The target is an antibiotic biosynthesis monooxygenase from a Chloroflexota bacterium: MAKPGGVQPSHPAGLPAQAARGLRGPRALRRTRCLAAGRGRRVSQRATVFLSANPDGVDEVLGLLRAYAEAGPREPGNLRLRVSQDILDPSRFVMCEEWETQEALDAHMTQDHTRAVLAAFGDPELITGTEIWQSFEAAPPGRAA

The starting design is a 69-residue minibinder: MKIDLEELKKIYTEGNRRFYLEVENLDDKGKKLIISIAPDLKDDPFEAMKLFRKLTKEVQKEVEKKLEE

In silico complex, binder last:
Amino acid sequence: MAKPGGVQPSHPAGLPAQAARGLRGPRALRRTRCLAAGRGRRVSQRATVFLSANPDGVDEVLGLLRAYAEAGPREPGNLRLRVSQDILDPSRFVMCEEWETQEALDAHMTQDHTRAVLAAFGDPELITGTEIWQSFEAAPPGRAA
Amino acid sequence: MKIDLEELKKIYTEGNRRFYLEVENLDDKGKKLIISIAPDLKDDPFEAMKLFRKLTKEVQKEVEKKLEE
Repeated sequence: MAKPGGVQPSHPAGLPAQAARGLRGPRALRRTRCLAAGRGRRVSQRATVFLSANPDGVDEVLGLLRAYAEAGPREPGNLRLRVSQDILDPSRFVMCEEWETQEALDAHMTQDHTRAVLAAFGDPELITGTEIWQSFEAAPPGRAA
Repeated sequence: MKIDLEELKKIYTEGNRRFYLEVENLDDKGKKLIISIAPDLKDDPFEAMKLFRKLTKEVQKEVEKKLEE
């Protein structure tokens, strides 16, 4: 059983979905009835980011994440973007995101607010641990959307 | 039809990144698969994320290709 970096990146099976399930709105509002006009199916991309801040850097990390959460929802193709801080451990954060397409997520990766967070991932004075999951749904053959 | 997990692992290994892959099978009757991928971000986060984005798109393309077969 392989472990990346000595820390198991996956929590129990379904963690990305389970971590996001408490964040879902009404079921009817979350259904997507996207009927692509002969171009194949639109497949939303879900991202879940678990993040541990250096205790000495929590306020700076919080500022970066606040700016991120303010700007991200304005991007084309963002369906949802939420950042939560753990009520028992203020150095821990969870970012829950949903993007309409891979292309929207690619564009998101070029934004200044995204790049500021990525830079913090590499700064141990700010962030000491990260775990990122990206998920998408796929259906068996013979099923149209 | 089953997703070829060994082929998916090959793609990620060629990206020189360790990752964790999960496949959730929702049921036998019209199942949706959830493919979840987690990269190792211990190195340069910009390069790691670039490779992760490439891997994720390749995995989706392969899954969609196999689902159409």

The site combines a target strand, including Ile132 to Ala138, with a helical surface that is polar at Gln102 and Asp106 and hydrophobic at Met109, Leu118 and Phe121. The binder's third strand pairs with the target strand through backbone hydrogen bonds, and a loop leads into the binder's helix, which covers the helical surface. All structures and binding effects described here come from computation, not measurement. Each substitution is made in the binder and judged against the baseline, the best design so far.

Changing Ile35 to Leu in the third strand leaves predicted binding about unchanged. Isoleucine rests against target Phe136 and bonds to its backbone, whereas leucine, in a shifted binder, bonds to the backbone of target Gln134. Neither arrangement has a clear advantage, and Ile35 stays.

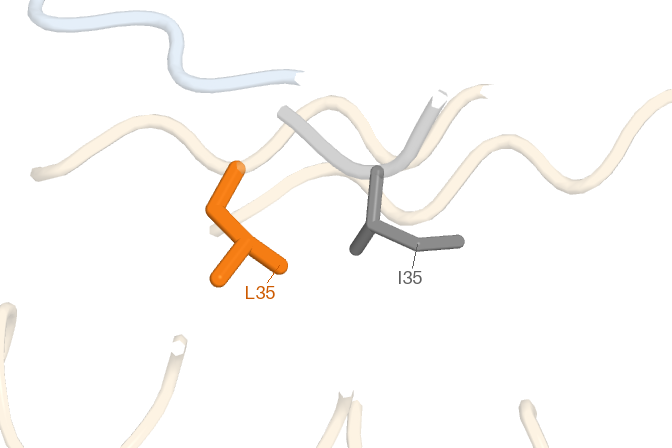
Ile35 to Leu, with the old binder overlaid on the new pose; old side chains are gray, new ones orange and target residues, where drawn, blue. Each close-up shows one of several predicted models, with close polar atoms joined by dashes; the description keeps to bonds found in a majority of the models.

With Thr56 to Ser in the helix, predicted affinity increases. Threonine only leans against target Gln134, but serine hydrogen-bonds to both Gln134 and Gln102 as the binder repositions. The smaller residue may bring its hydroxyl to these amides more easily. This design becomes the baseline.

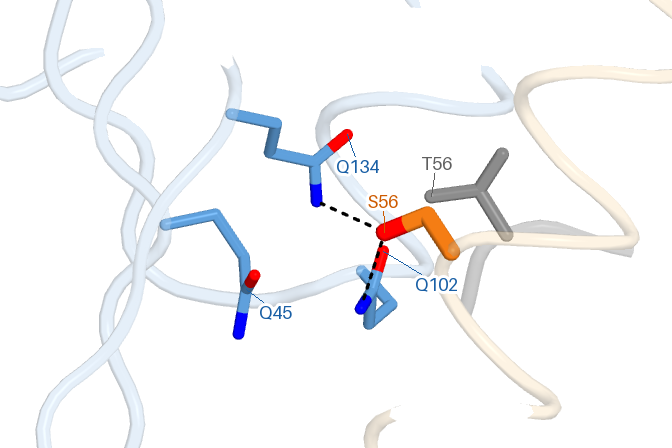
Thr56 to Ser, with target Gln45, Gln102 and Gln134.

Pro39 to Met, in the loop, ranks far worse. Proline only grazes target Ile132, yet without it the binder cannot be placed reliably, so there are no new contacts to interpret. Proline restricts backbone rotation and may help shape the loop.

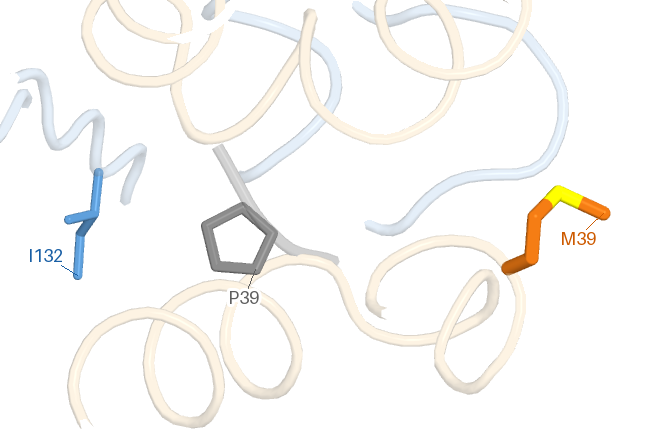
Pro39 to Met, overlaid on the earlier design's pose, with target Ile132.

The next design combines Leu33 to Val in the strand, Ala38 to Gly in the loop and Ser56 to Val in the helix, and the modelled interface improves. The strand pairing slides by two residues: binder Val33 bonds to the backbone of target Phe136 and touches that residue, while binder Lys31 takes over the bond to target Ala138. Gly38 gives up alanine's contact with target Trp133, and Val56 trades serine's hydrogen bonds for simple contact with target Gln134. No single substitution can be credited, and all three enter the baseline.

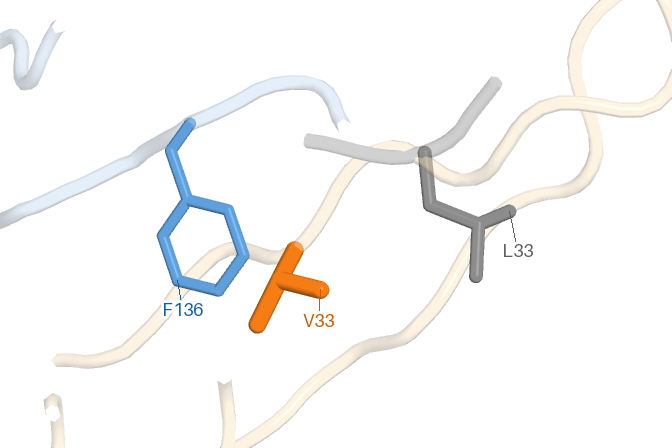
Leu33 to Val, with target Phe136 and the old binder overlaid on the new pose.

Predicted binding is reduced by Ile34 to Glu in the strand. Glutamate keeps isoleucine's contact with target Trp133 and adds a salt bridge to target Arg33, but the binder moves and its loop loses contacts with target Ile132 and Gly122. The new charge pair apparently does not repay those losses.

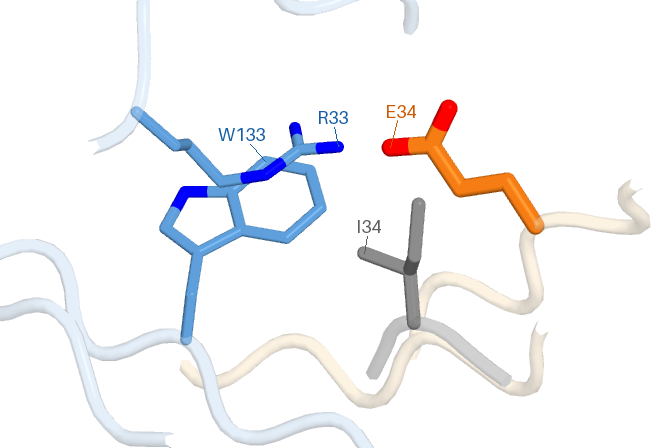
Ile34 to Glu, with target Arg33 and Trp133 and the old binder overlaid on the new pose.

In the helix, Arg53 to Val scores far below the baseline. Arginine hydrogen-bonds to target Gln102, forms a salt bridge with Asp106 and lies against Leu105 and Met109. Valine hardly reaches this surface, which seems to suit a long side chain with a positive, hydrogen-bonding tip.

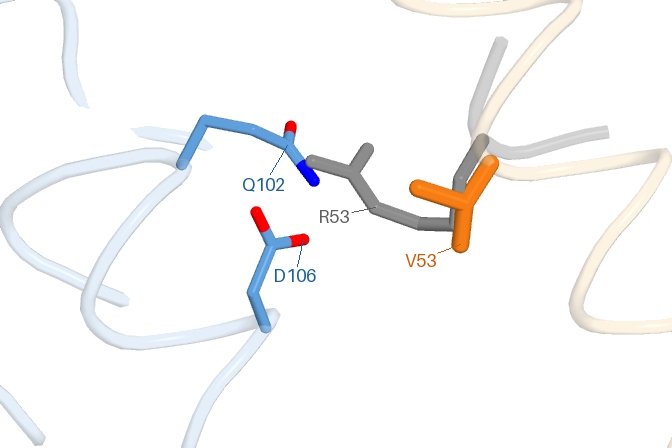
Arg53 to Val, with target Gln102 and Asp106.

Back in the strand, Ile35 to Val ranks better. Both residues make the same backbone bond to target Gln134, and the binder's loop actually loses contacts with target Ile132 and Gly122, so the contacts do not explain the gain. Valine keeps the branching that favors strands with less bulk, which may ease the fit. Val35 joins the baseline.

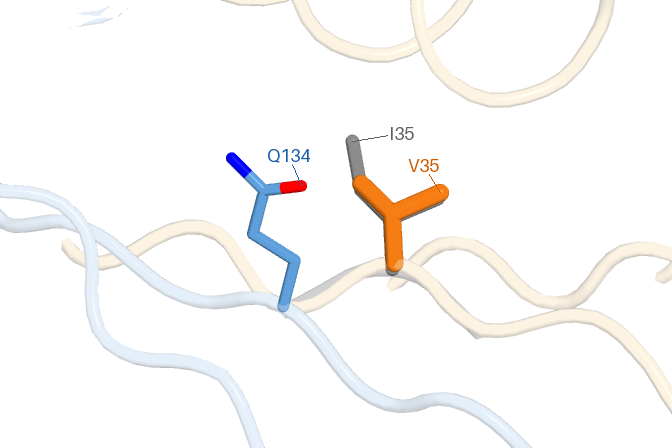
Ile35 to Val, with target Gln134.

Predicted affinity decreases with Gln60 to Lys in the helix. Glutamine hydrogen-bonds to target Gln45 and Gln102, while lysine merely touches target Gln102 and Phe136. An amide can both donate and accept hydrogen bonds, and probably matches these partners better than lysine, which only donates.

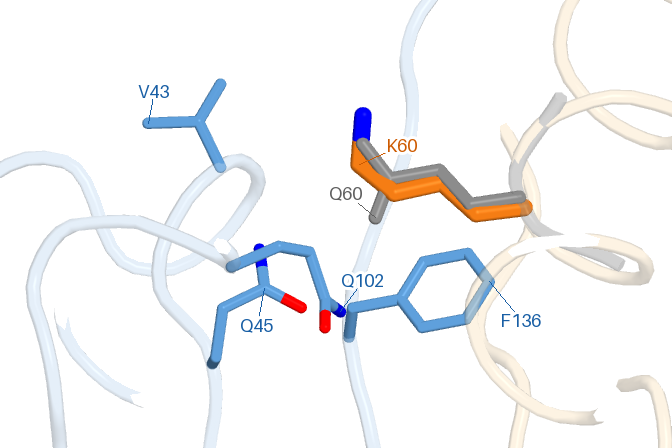
Gln60 to Lys, with target Val43, Gln45, Gln102 and Phe136.

Pro39 to Met, repeated on the current baseline, scores below it. Proline's backbone bond to target Thr130 gives way to one between methionine and target Ile132, and the strand slips back to its earlier pairing. This again suggests that proline helps position the loop and the adjoining strand.

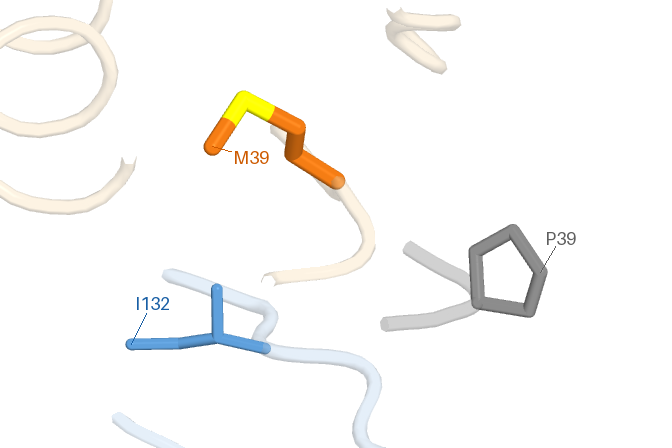
Pro39 to Met, with target Ile132 and the old binder overlaid on the new pose.

After Lys32 to Glu in the strand, the modelled interface deteriorates. Lysine lies against target Glu137, whereas glutamate forms salt bridges with target Arg33 and Arg46 and a hydrogen bond to Ser135. Elsewhere the binder loses contacts with target Trp133, Val43 and Pro140. Exposed salt bridges compete with water and may be worth less than that packing.

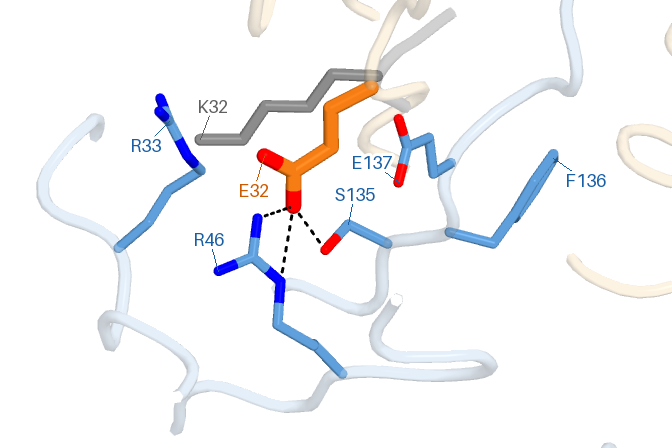
Lys32 to Glu, with target Arg33, Arg46, Ser135, Phe136 and Glu137 and the old binder overlaid on the new pose.

Together, Lys32 to Ser, Pro39 to Ile and Arg53 to Gln reduce predicted binding. Binder Ser32 only brushes target Glu137 and its neighbors, Ile39 bonds to target Ile132 instead of Thr130, and the earlier strand pairing returns. Binder Gln53 loses arginine's hydrogen bonds and salt bridge. Any of the three could contribute.

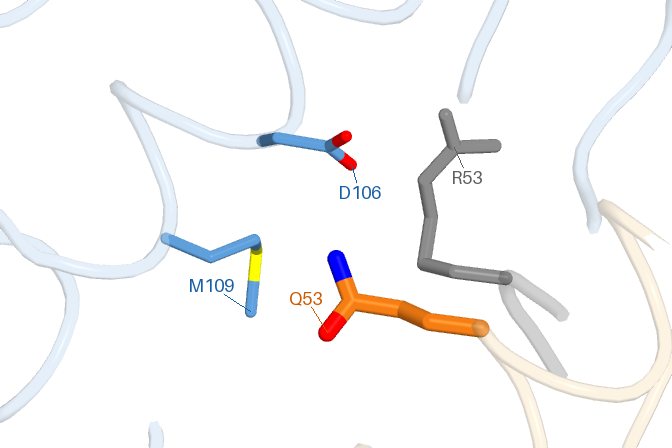
Arg53 to Gln, with target Asp106 and Met109 and the old binder overlaid on the new pose.

Near the end of the helix, Leu67 to Met ranks far worse. Both side chains cover target Ala138, Ala139 and Pro140, so the local contacts do not account for the drop. The cost may lie elsewhere, as binder Glu68 loses its salt bridge to target Arg41 and binder Asp40 its backbone bond to target Thr130.

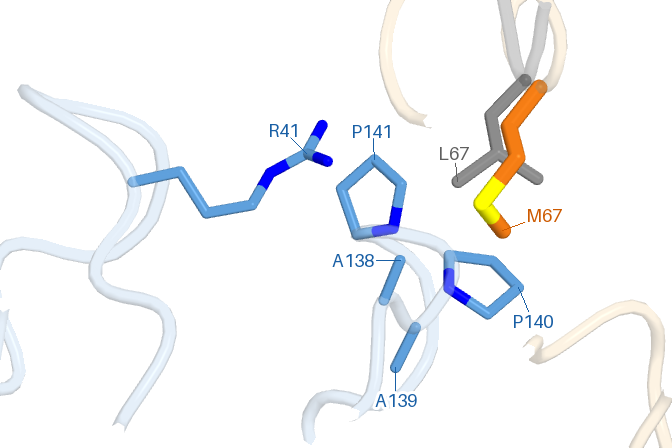
Leu67 to Met, with target Arg41 and Ala138 through Pro141.

A design carrying Val35 to Gln, Ile37 to His and Pro39 to Leu scores far below the baseline. The original strand and loop residues bond to the backbone of target Gln134, Ile132 and Thr130, respectively, but none of their replacements holds a lasting contact. The binder settles differently, with its Arg18 pairing to target Ile132. The effects of the three substitutions cannot be separated.

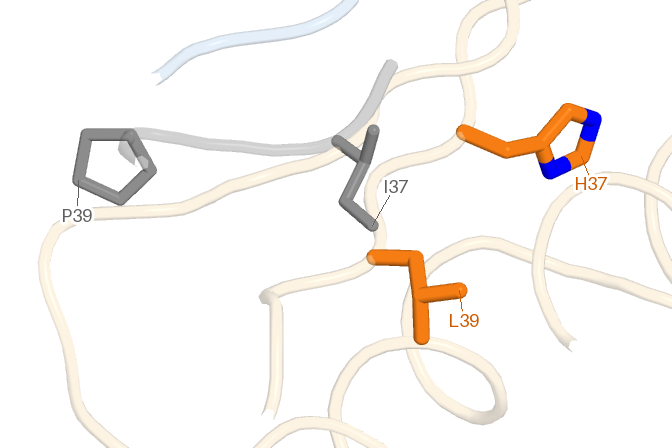
Ile37 to His and Pro39 to Leu, with the old binder overlaid on the new pose.

With Val33 to Gln in the strand, predicted affinity decreases sharply. Valine's backbone bond and packing with target Phe136 both vanish, and glutamine finds no stable partner as the binder moves. A polar amide is probably a poor replacement for a compact hydrophobic group beside this aromatic residue.

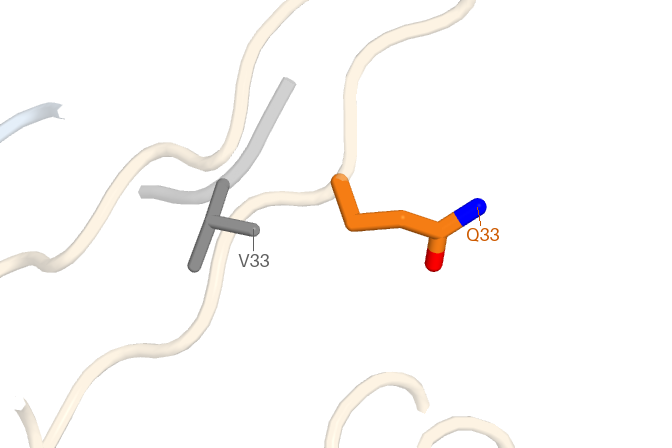
Val33 to Gln, with the old binder overlaid on the new pose.

At the same position, Val33 to Phe greatly reduces predicted binding. Phenylalanine keeps valine's interactions with target Phe136 and also reaches Ala138, but binder Pro39 and Asp40 lose their backbone bonds to target Thr130. Extra bulk at one end of the strand may disturb pairing at the other.

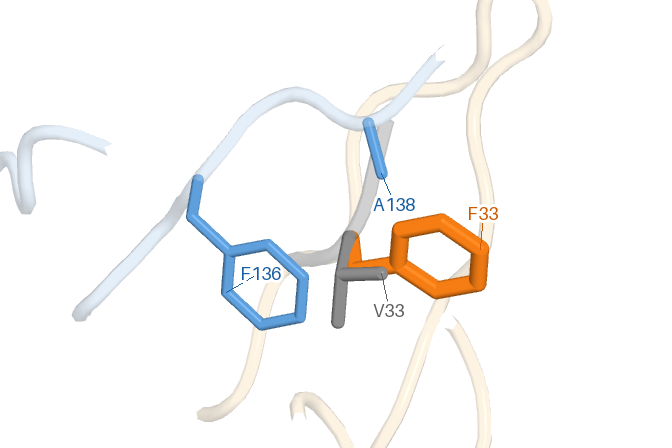
Val33 to Phe, with target Phe136 and Ala138.

The modelled interface deteriorates markedly with Leu67 to Ala in the helix. Where leucine spans target Ala138 to Pro140, alanine only skims Ala139, and binder Glu68 loses its hold on target Arg41 and Pro141. Since methionine also scores poorly, leucine's shape may matter as well as its size.

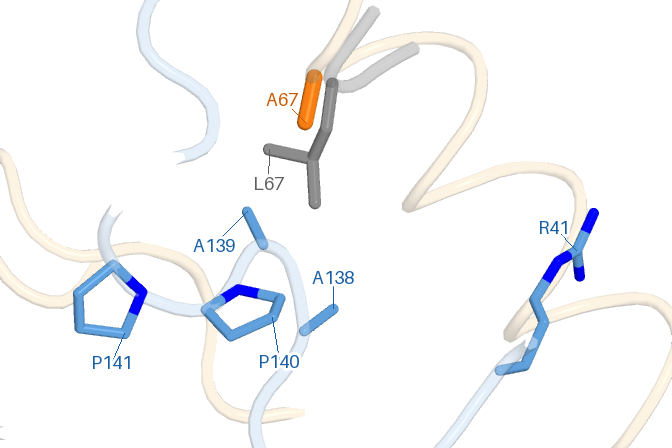
Leu67 to Ala, with target Arg41 and Ala138 through Pro141.

Asp40 to Asn, in the loop, ranks worse. Aspartate makes a backbone bond to target Thr130, while asparagine has no persistent target contact. The two are similar in size, so the charge may act indirectly by holding the loop in shape.

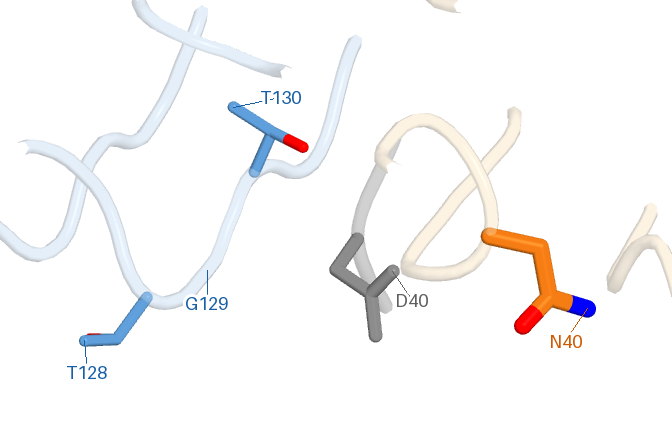
Asp40 to Asn, with target Thr128, Gly129 and Thr130.

The best design overall carries Leu33 to Val, Ile35 to Val, Ala38 to Gly and Thr56 to Val. It ranks far better than the start, and its interface is predicted with confidence. Its sequence is: MKIDLEELKKIYTEGNRRFYLEVENLDDKGKKVIVSIGPDLKDDPFEAMKLFRKLVKEVQKEVEKKLEE

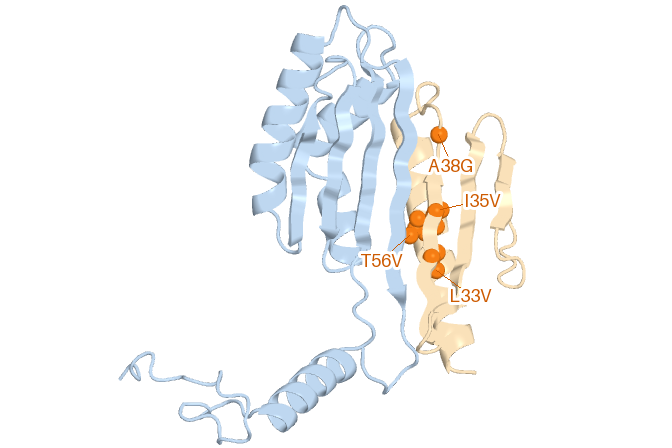
The final complex, with the target pale blue, the binder pale orange and side chains that differ from the start as orange spheres.

For this target, the predictions favor a binder whose residues 31 to 40 pair along the target backbone from Ala138 to Thr130. They prefer compact valines at binder positions 33 and 35, isoleucine at 34 beside target Trp133, and proline and aspartate at 39 and 40. Binder Gly38 and Val56 belong to the best design, though their individual value is unresolved.

On the binder's helix, the favored residues are a long, positive Arg53 facing target Gln102 and Asp106, an amide at 60 for target Gln45 and Gln102, and a branched, hydrophobic Leu67 over target Ala138 to Pro140. Binder Pro45, Phe46 and Met49 cover the hydrophobic patch around target Leu118, but no alternatives are tested there. The predictions disfavor glutamine or phenylalanine at binder position 33, replacing Pro39, shortening Arg53, and glutamate at 32 or 34, where new salt bridges come with lost packing elsewhere.